# Side-chain changes in a nanobody directed at GrpE

## The starting design

The starting design is a 117-residue nanobody modelled against the GrpE protein from Eubacteriales, or possibly one domain of it.

Target sequence: MNLIGKWKVKELPVYPEPGKMIFVAVEDFPKYITDEDLLNDYMQQASFIYEFCEDGTVETMMPIPEEMMEKAKEQGAKIKGNYGVIDTTVWKEEDGKIFYDTKINGTVMDEPVSSFAEIKEAEDGTIRFNAGFTVLERV

Starting nanobody: QVQLQESGGGLVQAGGSLRLSCAASGSTFFIKVMGWYRQAPGKQRELVAVIYRESTKYADSVKGRFTISRDNAKNTVYLQMDSLRPEDTAVYYCNARPAVDPFLSYWGQGTQVTVSS

Backbone model:
């Protein structure tokens, strides 16, 4: 499995009522999200691109409007085309499996657990990122 | 990148008040949720208060005594802490994140609050 390249958001979790979570495709957000401000926040989140780089980094990128590009550069943002990098984590291959650093620190039975989580590609070509809370598909 | 800077901590007598501030700088357009967490010695970090737009949520232990608020023009979140108790003694951390992704988050370095009896 080769994850190198760019991935876009296919589905995000939506909570239609307390205690219930469903995954909703980006094109279907308006069916489930009626608050305009929340819908705009979901659409912004869905515009992120995740790039698995050959150097072992995973970069989260957001589109930067052309009129804001100069300001983003002045603020020290790393720019790649029309995108700015807003977060970076790492991936690694071990024993033929691919892992990424979730940056989640926790314990099981009072023992620290690794923050690395395995990435598996589903039959439809999607992957689960952010501890399973983001469904990505290849760009 | 986003940086968070807390201020306003210090030493205060029980029953007193403090106001914490957390200013966000950098590329903050995707930051929608801001909040305060605290960690007392020997304890795990716990949620104190969180704000998303006009919605707020508080830990039961601080409800009615603490108020979170936000100035979007300044990219700053505040925690007004009234009726302070010795058990409120902790390092208080600011947190910021997007609306949907709980794992893309930024933390401040923390500010010490000490409440003496």
């Amino acid at each position: 499995m080769n994850l190198i390249g760019k991935w876009k958001v296919k589905e995000l979790p939506v909570y239609p009522e307390p205690g219930k979570m469903i995954f909703v495709a980006v094109e279907d957000f308006p069916k489930y999200i009626t608050d305009e401000d929340l819908l705009n926040d979901y659409m912004q989140q869905a515009s992120f691109i995740y790039e698995f780089c050959e150097d072992g980094t995973v970069e989260t990128m957001m589109p930067i409007p052309e009129e804001m590009m100069e300001k983003a550069k002045e603020q020290g943002a790393k720019i790649k085309g029309n995108y700015g990098v807003i977060d970076t984590t790492v991936w690694k291959e071990e024993d033929g499996k691919i892992f990424y650093d979730t940056k989640i620190n926790g314990t099981v039975m009072d023992e620290p657990v690794s923050s690395f989580a395995e990435i598996k590609e589903a039959e439809d070509g999607t992957i689960r990122f952010n501890a399973g809370f983001t469904v990505l598909e290849r760009v | 990148q986003v940086q968070l800077q807390e201020s306003g901590g210090g030493l205060v007598q029980a029953g007193g008040s403090l106001r914490l501030s957390c200013a966000a700088s950098g590329s903050t357009f995707f930051i929608k949720v801001m909040g305060w967490y605290r960690q007392a010695p020997g304890k795990q970090r716990e949620l104190v208060a969180v704000i998303y737009r006009e919605s707020t949520k508080y830990a039961d232990s601080v409800k009615g005594r603490f108020t979170i608020s936000r100035d979007n023009a300044k990219n700053t979140v505040y925690l007004q802490m009234d009726s302070l108790r010795p058990e409120d003694t902790a390092v208080y951390y600011c947190n910021a994140r997007p609306a949907v992704d709980p794992f893309l988050s930024y933390w401040g370095q923390g500010t010490q609050v000490t409440v003496s009896s």

Residues are numbered sequentially along each chain, not by an antibody scheme. All structures and effects on binding described here come from prediction rather than laboratory measurement.

The nanobody's K32 (CDR1) and Y52 and R53 (CDR2) gather around D41 on a target helix. F29 and F30 of CDR1 lie against the target's M68, M62 and I86. In CDR3, V100 sits among target residues L12, Y42 and Q45, while F103 meets I104, N130, A131 and F133. Each step makes one change to the best design so far.

## Step 1: G26V

G26, in the binder's CDR1, only grazes the target's Q75. With G26V, predicted binding holds steady. Valine reaches Q75 no better, and the binder's Y52, P98 and V100 lose contact with target residues L38, Q45 and L12, respectively. The position seems to tolerate a small branched side chain without benefiting, and the change is not kept.

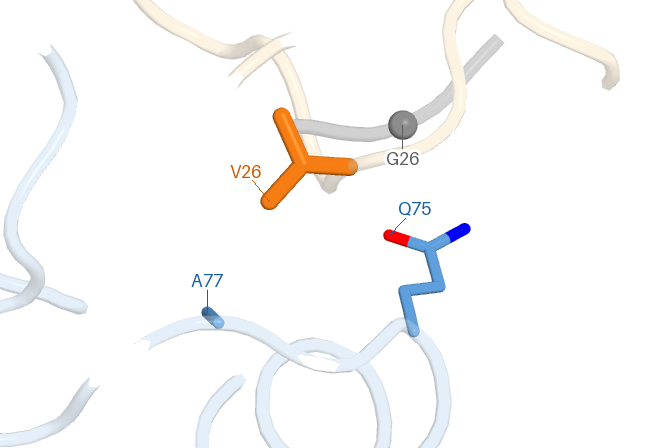
G26V near Q75 and A77, with the old side chain in gray, the new one in orange and the target's residues in blue. These views use one predicted model apiece and draw its polar contacts as dashes; the text counts only contacts that most of the models share.

## Step 2: F30L

The binder's F30 rests on M62 and I86, hydrophobic residues in the target's strands. Predicted binding under F30L is severely impaired, and the model finds no reliable placement for the binder. Leucine is also hydrophobic, so the reach and flat face of the ring probably matter here. F30 stays.

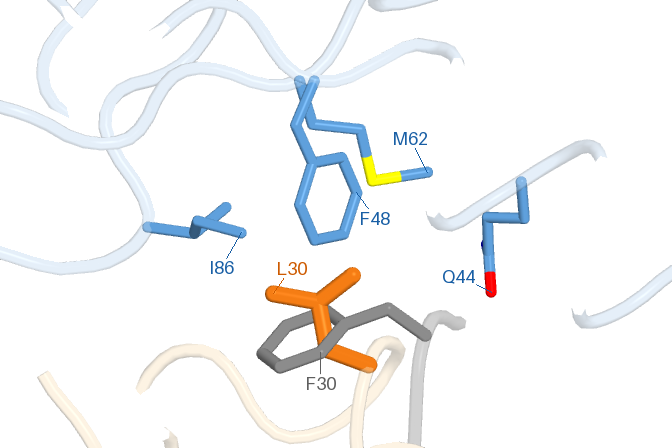
F30L with the target's Q44, F48, M62 and I86.

## Step 3: F29L

The neighboring F29 lies against the target's M68. For the F29L variant, we expect stronger binding than for the best design so far. L29 takes over the contact with the target's M62 from F30. Elsewhere, the binder's Q1 meets D87, Y106 hydrogen-bonds to D87, and V100 reaches P13. The smaller side chain may let the binder settle more closely, and F29L is carried forward.

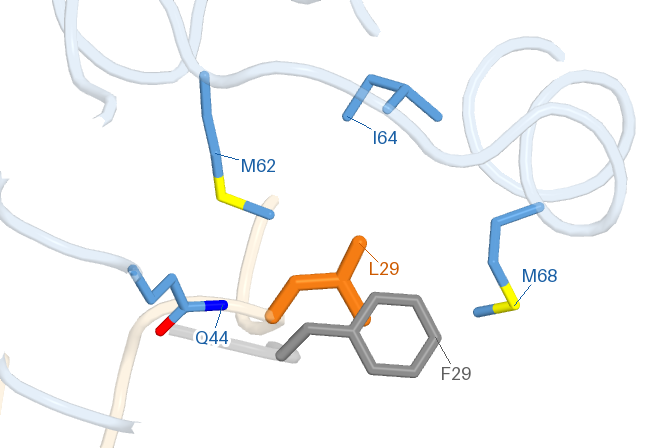
F29L with the target's Q44, M62, I64 and M68.

## Step 4: P102V

P102, in the binder's CDR3, makes only glancing contact with the target's N130 and F133. With P102V, the modelled binder appears to bind far less tightly. No dependable pose emerges, which such light contacts do not explain. Proline restricts the backbone and may hold the loop in shape, so it remains.

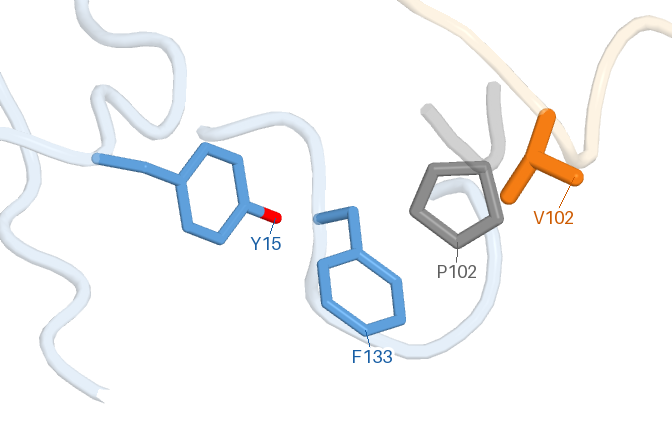
P102V near the target's Y15 and F133.

## Step 5: R53Y

The binder's R53 lies along the target's D37 and forms a salt bridge with D41. On changing it to tyrosine, predicted binding drops sharply, and the binder's position becomes uncertain. A neutral, rigid ring is probably a poor substitute for arginine's long, charged side chain beside these aspartates. R53Y is discarded.

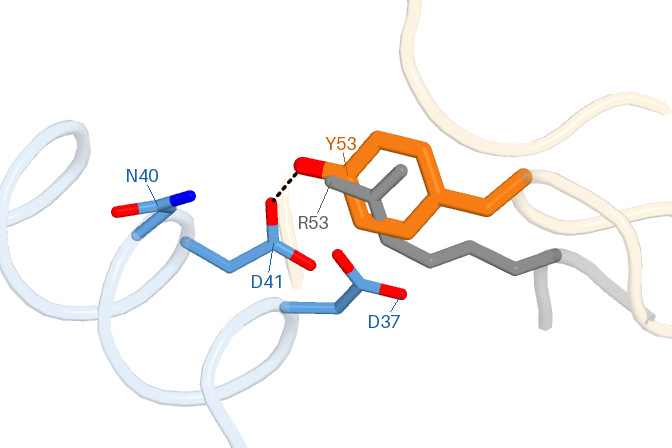
R53Y with the target's D37, N40 and D41.

## Step 6: L104R

L104 in the binder's CDR3 sits against the target's D87. Binding under L104R is predicted to be impaired. Although arginine could pair with an aspartate, it only brushes D87 and forms no salt bridge, while the binder's V100 loses the target's P13. The change seems to give up close packing with no electrostatic return, so L104 is retained.

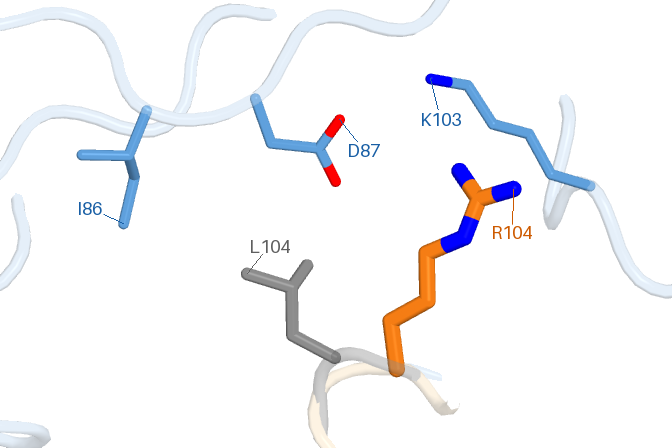
L104R with the target's I86, D87 and K103.

## Step 7: G26F

The binder's G26, still just brushing the target's Q75, becomes phenylalanine. For this variant, we expect weaker binding than for the best design so far. F26 lies against Q75 and A77, and its backbone hydrogen-bonds to Q75. The binder's L29, F30 and R53 also gain contacts, but Q1, Y52 and P98 lose their packing against the target's D87, L38 and Q45. A ring, being bulkier than the tolerated valine, may shift the binder unfavorably, though the contacts alone do not settle this. Glycine stays.

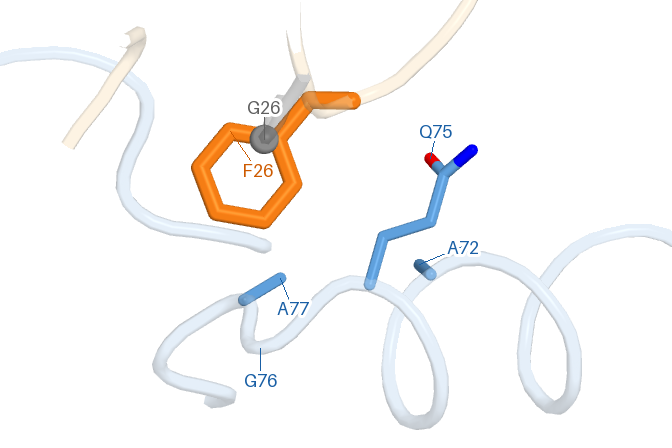
G26F with the target's A72, Q75, G76 and A77, the old binder overlaid on the new pose.

## Step 8: A99H

The binder's A99, in CDR3, sits against the target's D41. With A99H, the binder appears in the model to bind much less tightly, and it has no well-defined pose. Histidine probably does not fit where a methyl group lies so close to the target helix. The change is dropped.

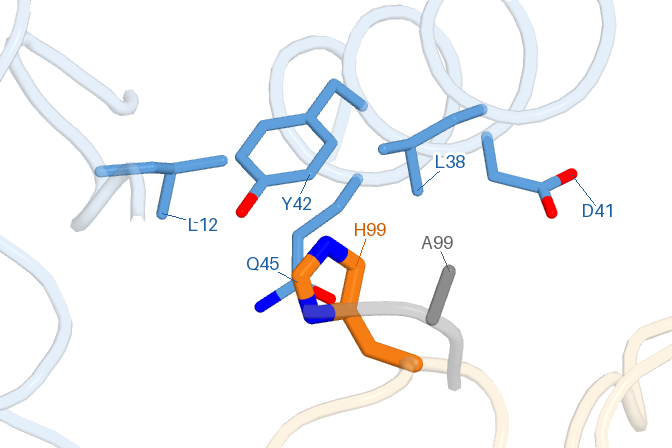
A99H with the target's L12, L38, D41, Y42 and Q45.

## Step 9: D101Y

The binder's D101 hydrogen-bonded to the target's N130 in the starting design, but now only skims Y15. With D101Y, binding rises, according to the model. The backbone of Y101 forms a hydrogen bond with Y15. That bond does not itself require tyrosine, so the gain may come from a repositioned loop or from removing a charge that had no partner. D101Y joins F29L in the best design so far.

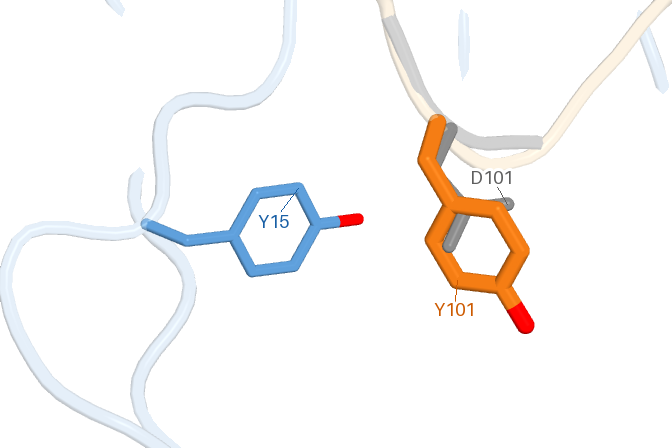
D101Y beside the target's Y15.

## Step 10: R53K

The binder's R53, still against the target's D37 and salt-bridged to D41, becomes lysine. Predicted binding under R53K is impaired. K53 keeps both interactions, so the contacts do not account for the loss. Lysine costs less than tyrosine did, suggesting that positive charge helps and that arginine's broad guanidinium group adds something further. R53 is kept.

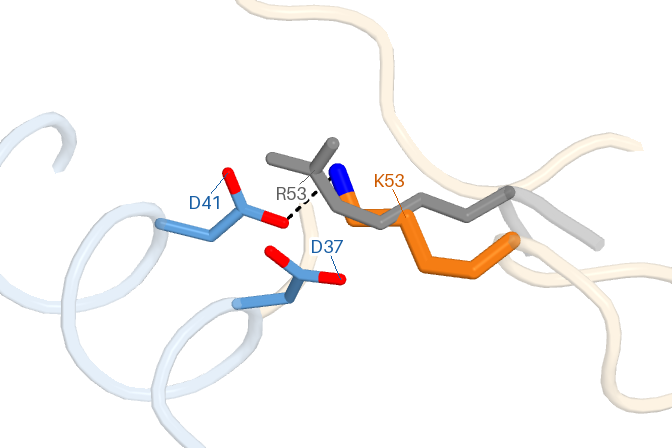
R53K with the target's D37 and D41.

## Step 11: P98A

P98 in the binder's CDR3 rests against the target's Q45. For the P98A variant, we expect binding to be stronger than for the best design so far. Alanine hardly reaches Q45, and the binder's F103 also loses contact with it. However, Y101 now lies against the target's Y15, F103 gains I104, and Y52 hydrogen-bonds to the backbone of L38. Removing this proline may free the loop to seat its aromatic residues better. P98A is carried forward.

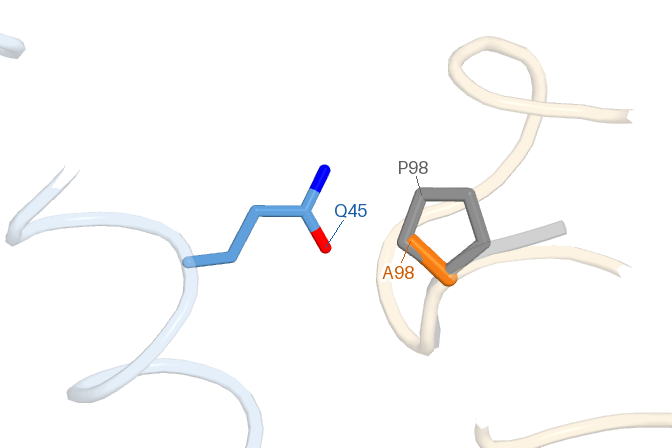
P98A beside the target's Q45.

## Step 12: Y52V

The binder's Y52 lies against the target's L38 and D41, hydrogen-bonding to D41 and to the L38 backbone. With Y52V, the modelled binder appears to bind far less tightly and cannot be placed reliably. Valine lacks both the ring's reach and its hydroxyl, and either loss could be responsible. Y52 stays.

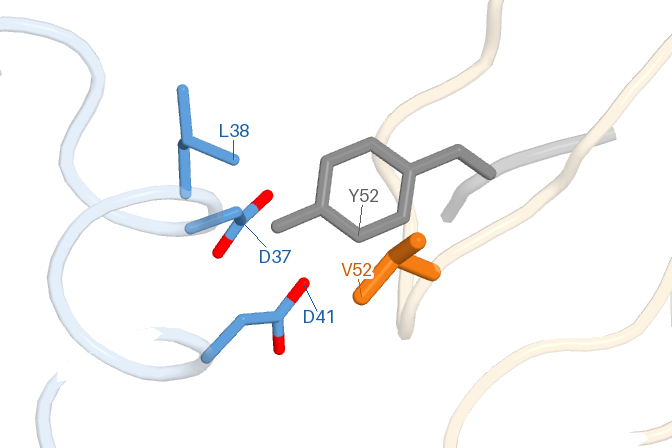
Y52V with the target's D37, L38 and D41.

## Step 13: K32Y

The binder's K32 lies against the target's D41, forms a salt bridge with it and hydrogen-bonds to Q44. On changing it to tyrosine, predicted binding drops steeply, leaving no trustworthy pose. The likely cause is the lost charge pairing, perhaps compounded by a ring crowding this polar site. K32Y is not adopted.

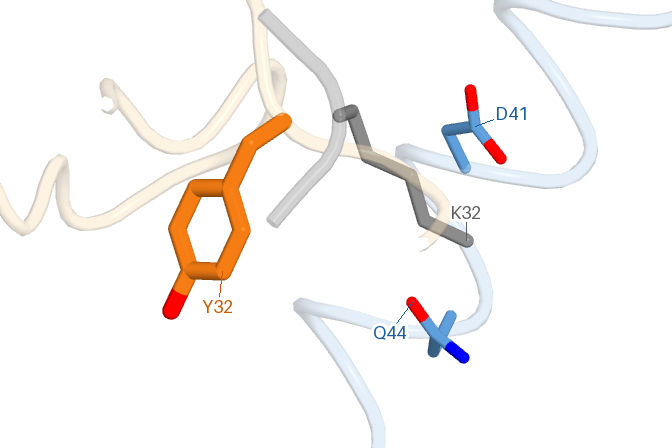
K32Y with the target's D41 and Q44, the variant overlaid on the earlier design's pose.

## Step 14: F103Y

The binder's F103 nestles among the target's I104, N130, A131 and F133. Predicted binding under F103Y is preserved. Tyrosine touches the same residues, which suggests that the ring does the work and the hydroxyl is merely accommodated. With no clear gain, F103 remains.

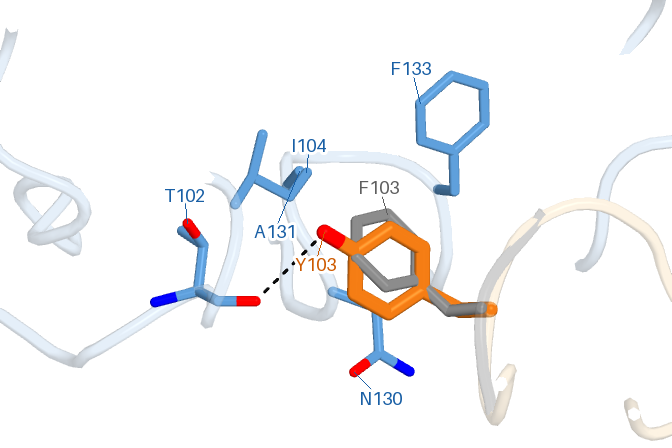
F103Y with the target's T102, I104, N130, A131 and F133.

## Step 15: P102S

The binder's P102 now sits against the target's F133. For the P102S variant, we expect far weaker binding than for the best design so far. The pose is again unresolved. Polar serine and hydrophobic valine both fare badly, pointing to proline's ring and backbone constraint as the useful features. The change is set aside.

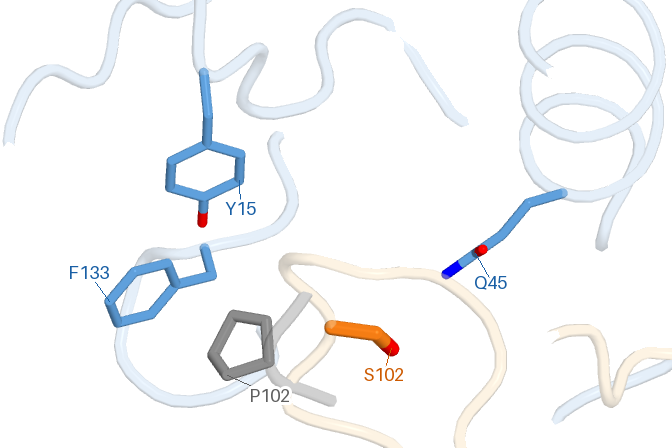
P102S with the target's Y15, Q45 and F133, the variant overlaid on the earlier design's pose.

## The final design

The best design overall comes from step 11 and carries F29L, P98A and D101Y. It is predicted to bind far better than the starting design, with a confidently modelled interface.

Final nanobody: QVQLQESGGGLVQAGGSLRLSCAASGSTLFIKVMGWYRQAPGKQRELVAVIYRESTKYADSVKGRFTISRDNAKNTVYLQMDSLRPEDTAVYYCNARAAVYPFLSYWGQGTQVTVSS

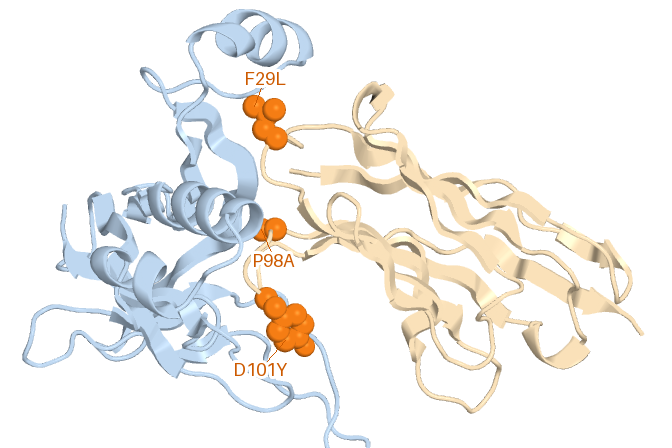
The final complex, with the target in pale blue, the binder in pale orange and side chains that differ from the start as orange spheres.

## What this target wants from a binder

At the acidic helix bearing the target's D37 and D41, the predictions favor positive charge and hydrogen bonding from the binder: lysine at 32, tyrosine at 52 and arginine at 53, with a small alanine at 99. The binder's E54 lies near the like-charged D37, but no step tests it.

On the target's hydrophobic surface, they favor the binder's F30 against F48 and I86, and the smaller L29 against M62 and M68. In CDR3, they favor alanine at 98, tyrosine at 101 against the target's Y15, proline at 102 against F133, and phenylalanine or tyrosine at 103 beside I104 and F133. L104 is preferred to arginine near the target's F48 and D87. The binder's V100 fits among L12, P13, Y42 and Q45, though it is never varied.

The predictions argue against bulk at binder positions 26 and 99, losing the rings at 30, 52 and 102, and replacing the basic residues at 32 and 53. A nearby opposite charge or an added contact does not by itself improve predicted binding.